The starting design is a 70-residue minibinder that lays its second and third helices against a DUF6626 family protein from Azospirillum.

Target: MIAVKTYNILLNVGVCSTQAEFSRNWLGASDRYFSFLLATGRDPHMTALMGLAARLERLTDHLSIDTRFTKQAQIFSNLVDEMWDHMRARAVATTPKRRGGKSTQDALPAARPRSAACTTA

Starting design: DNPLIEKAEEIKRALESGEKFTKSEIEKSAPRLLALAVLAGDEEAFEKIMEIFSEVFAIHEAQEAAEQNQ

Folding the sequences together gives this model.
């Protein structure tokens, strides 16, 4: 789980010290959100993941200014890349549902009739 | 009046007064305070904390050099 990897890296560098702090300051959620995710084996909500990646990316950019933090900035830069890859893959997998049977793409002429509507609530 | 800057200054004053810190303790405190400043969006605090820790690192290096000369 990418959130667990991120927490452990932040803990090891010293940027974060508790699960509650990670939930509040990095995931942007209530104090118990991360411990809930651990207990249930769930991935964070997409908005929490995007916030985490954005905050870490901002920290990375700031730390990159000073050579004393090059190691930390490199570690975080690699992690930010992994997080965006994870989020991109997840976003594709959770494409909003089309109403039953509609189709498909509007294809080249070889394709067919647009069909049934996608389901939206 | 900024608690992140105050914390950085407390660390500097403790080091100046002779309080002992491991290299690991000093190295972890700078990224933590800098991260908190970034999360708060406080660019002035970030720059000030960086300046303070430049002094902290210099003081700590001087203390290590003095110990080697004994």

On binder helix 2, A30, P31 and L34 gather around target F69, while A35, V38 and L39 cover a patch that includes target W26, L59 and H62. Binder R32 forms a salt bridge with target E21. Helix 3 runs from target H62 to the loop carrying D66, R68 and F69. All structures and binding effects here are computed, and none has been measured. Each design modifies the best binder so far, called the parent sequence.

V38N + L39F ranks far lower than the parent sequence. On helix 2, V38 rests against target R58, L59 and H62, and L39 against target N25, W26 and R55. With a polar amide and a bulky ring in their places, the model finds no reliable binding arrangement. Either change could be responsible.

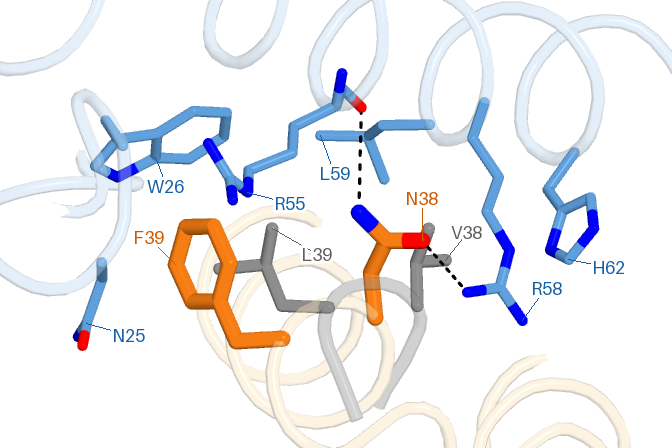
V38N + L39F beside target N25, W26, R55, R58, L59 and H62, with old side chains gray, new ones orange and target residues blue. Throughout, dashed lines are the polar contacts of just the one model drawn; the description keeps to bonds found in a majority of the models.

With V38I + F57Y, the modelled interaction gets much weaker. I38 still touches target R58, L59 and H62, and Y57 on helix 3 still touches target R68. Isoleucine's extra carbon may crowd the site, but the contacts don't explain the drop.

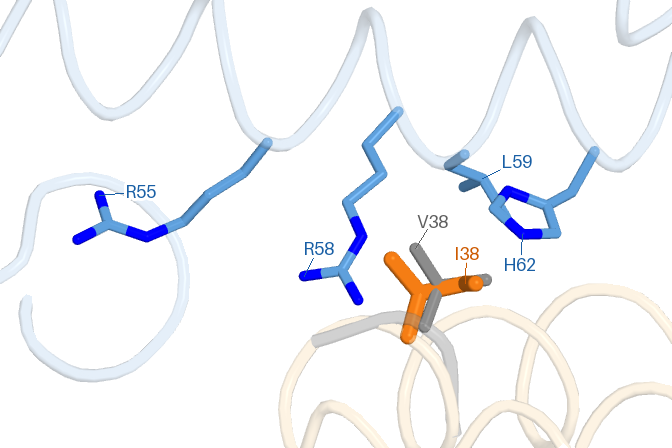
V38I with target R55, R58, L59 and H62.

L36N + L39H is much less likely to bind, by the model. L36 only grazes target E21 and N25, whereas L39 sits against target W26 and its neighbours. Making both polar leaves no dependable placement for the binder, with position 39 the likelier cause.

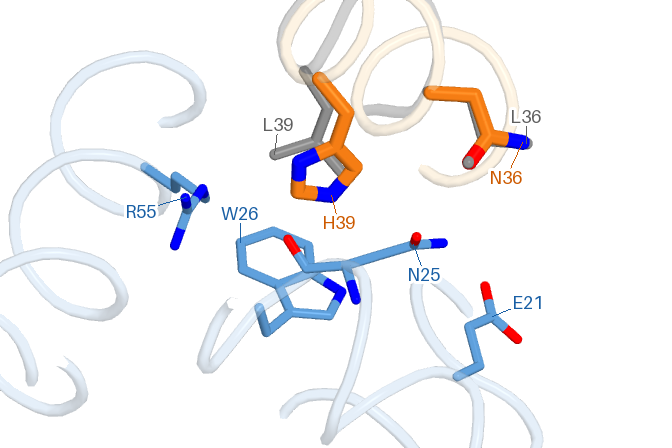
L36N + L39H near target E21, N25, W26 and R55.

L36V + F57Y ranks lower. The shorter V36 gives up leucine's faint contact with the target, while Y57 keeps target R68 and adds F69. Valine's poorer fit to helical backbones may contribute, though the two changes can't be separated.

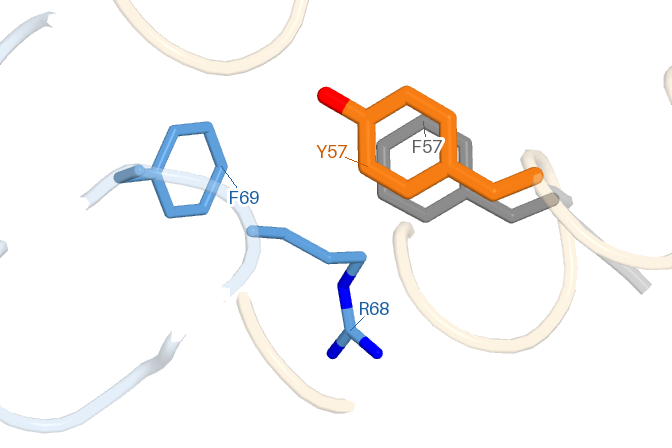
F57Y beside target R68 and F69.

L39Q alone makes the modelled interaction much weaker. Leucine's packing against target N25, W26 and R55 gives way to a complex the model cannot place with confidence. This suggests that the tryptophan ring and the arginine's carbon stem need a nonpolar partner.

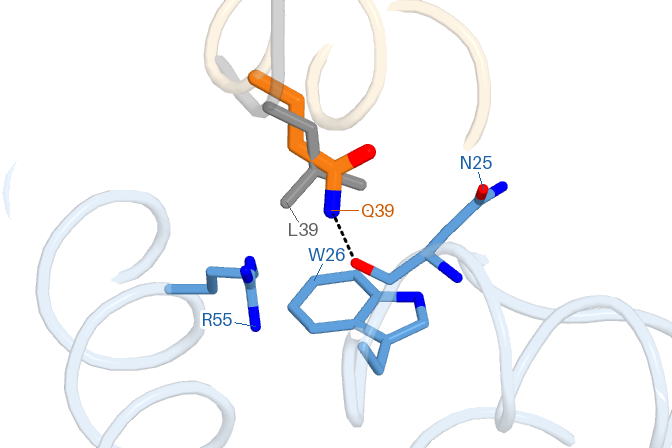
L39Q with target N25, W26 and R55.

A30I + F57Q ranks about level with the parent sequence. I30 loses alanine's contact with target F69, while Q57 stays against target R68 and adds a hydrogen bond to it. Binder F53 picks up target R68 and F69, but binder P31 and A35 lose contacts, so gains and losses may cancel.

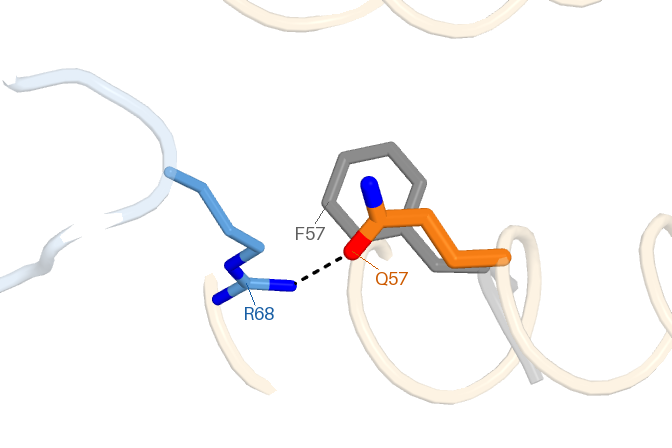
F57Q next to target R68.

E47M + M50L ranks higher. On helix 3, E47 has no persistent partner, but M47 reaches target I65. L50 also touches I65 while keeping methionine's contacts with target D66 and F69. Covering that isoleucine with hydrophobic side chains plausibly explains the gain, and both changes enter the parent sequence.

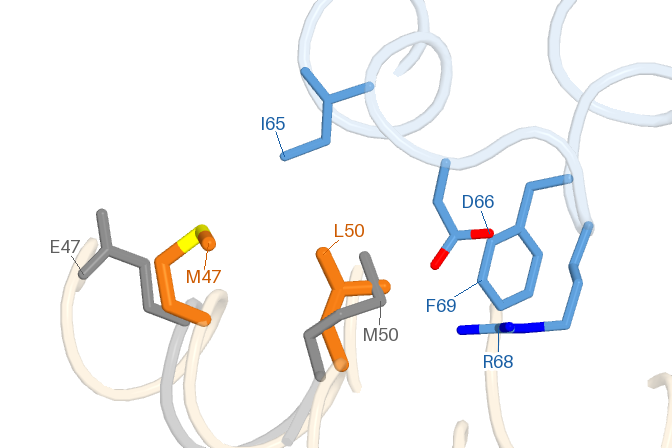
E47M + M50L with target I65, D66, R68 and F69.

E43K leaves the binder less likely to bind, by the model. E43 on helix 3 lies against target H62 and hydrogen-bonds to it, whereas lysine holds no lasting contact. A positive charge may also be unwelcome near target R58.

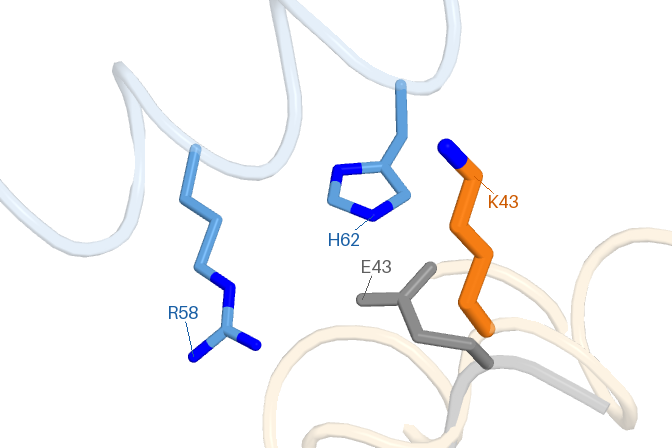
E43K near target R58 and H62.

For A30K + L39A, the modelled interaction gets far weaker. K30 keeps target F69 and gains a salt bridge to target D66, but A39 reaches only target N25, abandoning W26 and R55. The binder also shifts position. Alanine is nonpolar, so size probably matters at 39 too, although K30 could share the blame.

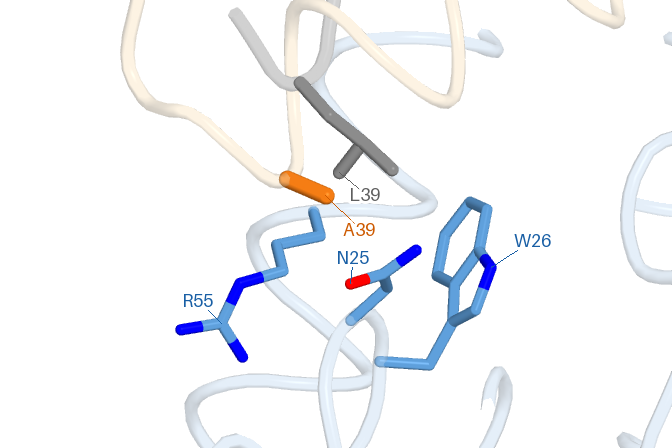
L39A with target N25, W26 and R55.

F46Q ranks far lower. F46 on helix 3 lies against target H62, and glutamine keeps that contact and even adds a hydrogen bond. Helix 2 contacts rearrange, however, with binder K28, P31 and L34 losing target G14, V13 and F69, respectively. The ring may support the surrounding packing in a way an amide cannot.

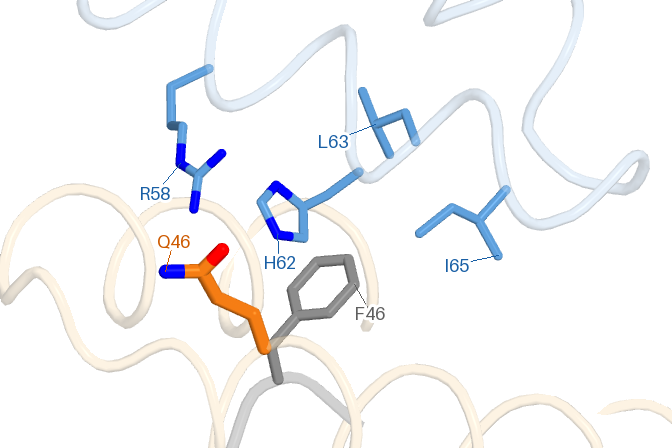
F46Q among target R58, H62, L63 and I65.

With R32K + E43M, the modelled interaction gets weaker. K32 preserves the salt bridge to target E21, touches target V15 and hydrogen-bonds to target S17. M43 still touches target H62 but loses glutamate's hydrogen bond, which looks the more probable cost.

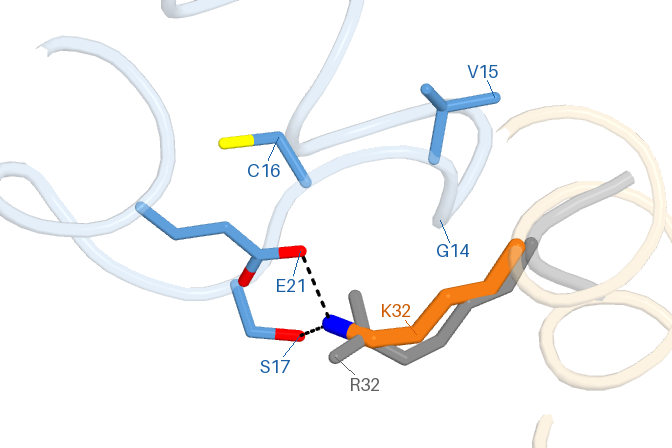
R32K with target G14, V15, C16, S17 and E21.

K28H + E43D also ranks lower. K28 on helix 2 lies against target G14, while H28 merely brushes target V13. D43 keeps the hydrogen bond to target H62 and gains a salt bridge to target R58, but no longer packs against the histidine. The lost packing at either position could outweigh the new charge pair.

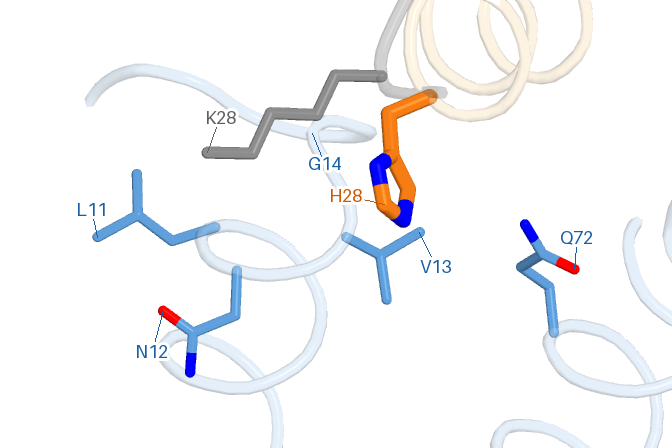
K28H near target L11, N12, V13, G14 and Q72.

L36F + V38L is far less likely to bind, by the model. In the parent sequence, L36 skims target E21 and N25, and V38 nestles among target R58, L59 and H62, with a backbone hydrogen bond to R58. Enlarging both yields no convincing complex. Together with V38I, this hints at limited room around 38, though neither change is tested alone.

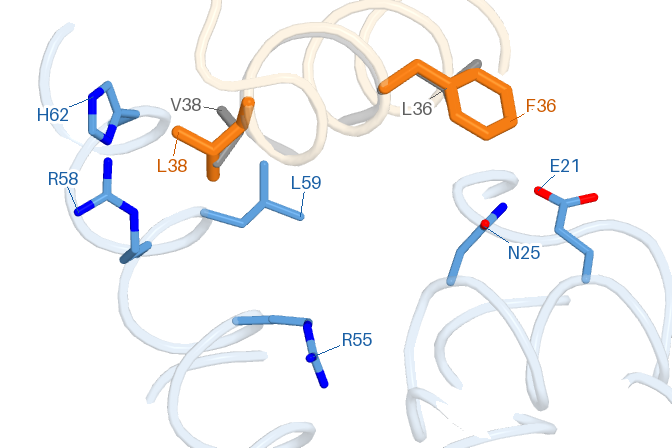
L36F + V38L with target E21, N25, R55, R58, L59 and H62.

E43G weakens the modelled interaction. Removing the side chain removes both the hydrogen bond and the packing with target H62, and glycine may loosen the helix as well. Because it brings no positive charge, this result suggests that glutamate makes a contribution of its own.

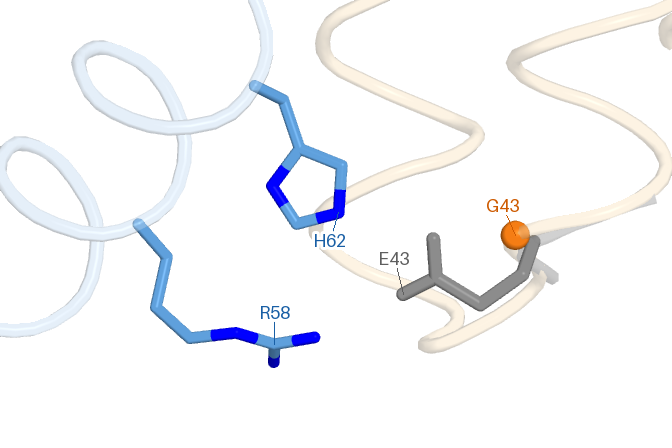
E43G near target R58 and H62.

P31L is more likely to bind, by the model. Proline on helix 2 touches target V13 and F69, and leucine keeps both while extending to target L63 and Q72, although binder L34 lets go of L63. The longer side chain seems to fill this largely hydrophobic pocket better. L31 joins M47 and L50 in the parent sequence.

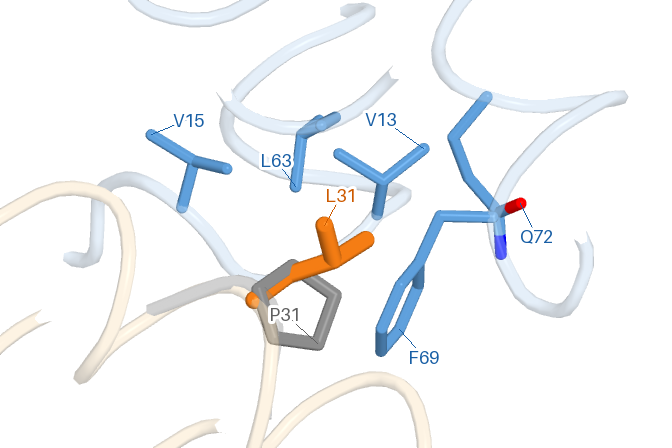
P31L among target V13, V15, L63, F69 and Q72.

R32K + F57Y leaves the ranking essentially unchanged. K32 retains the salt bridge to target E21, trading arginine's hydrogen bond to the target V15 backbone for one to S17 and packing on V15. Y57 holds target R68 but loses F69. Both changes appear tolerable here, which points toward their companions as the causes of the earlier drops. Neither is kept.

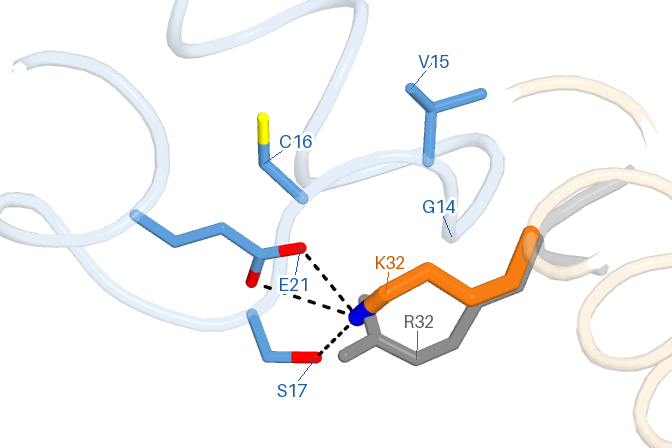
R32K beside target G14, V15, C16, S17 and E21.

With V38D + F57H, the modelled interaction stays about as strong. D38 still packs against target L59, and adds a salt bridge to target R58 and hydrogen bonds to H62 and the L59 backbone. H57 loses target F69 and hardly reaches R68. A compact acid may suit the basic surroundings of 38 enough to offset the lost packing, but the parent sequence stands.

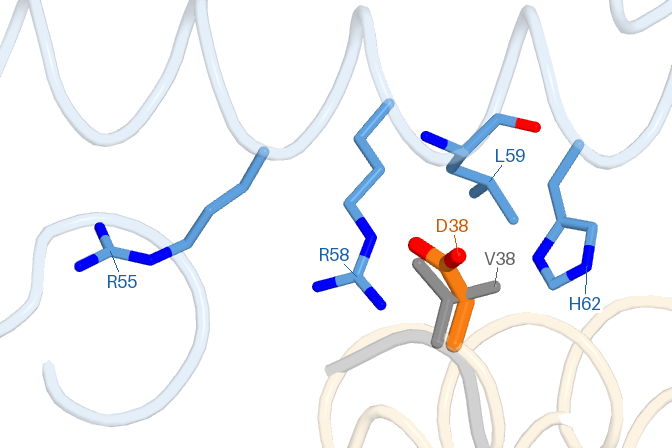
V38D with target R55, R58, L59 and H62.

The best design overall carries P31L + E47M + M50L. It ranks far higher than the start, and its predicted interface is confident.

Final design: DNPLIEKAEEIKRALESGEKFTKSEIEKSALRLLALAVLAGDEEAFMKILEIFSEVFAIHEAQEAAEQNQ

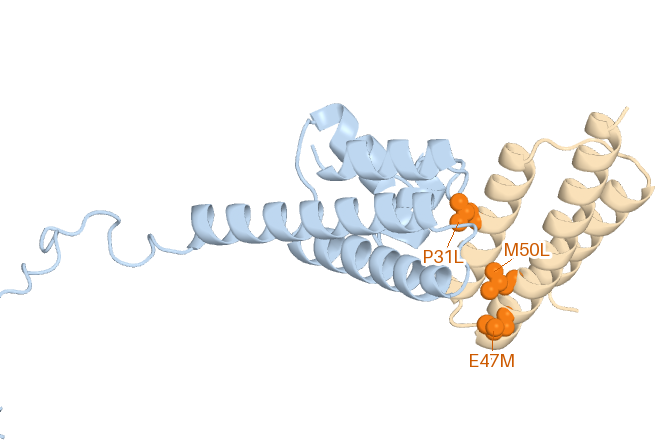
The whole final complex, with the target pale blue, the binder pale orange and side chains that differ from the start as orange spheres.

For this target, the predictions favor hydrophobic coverage from both binder helices. On helix 2, that means leucine at 39 against target W26 and R55, and leucine at 31 among target V13, L63 and F69. Position 38 appears to need something compact, either valine or possibly aspartate paired with target R58. On helix 3, they favor phenylalanine at 46 and glutamate at 43 against target H62, with M47 and L50 together covering target I65. Arginine or lysine at 32 can maintain the salt bridge to target E21, and position 57 seems fairly permissive.

They disfavor making 39 polar, replacing the ring at 46 with an amide, and giving up E43. Shrinking 39 or enlarging 38 also looks risky, though that evidence comes from paired changes. An extra hydrogen bond or salt bridge is no assurance of stronger predicted binding when nearby packing is lost.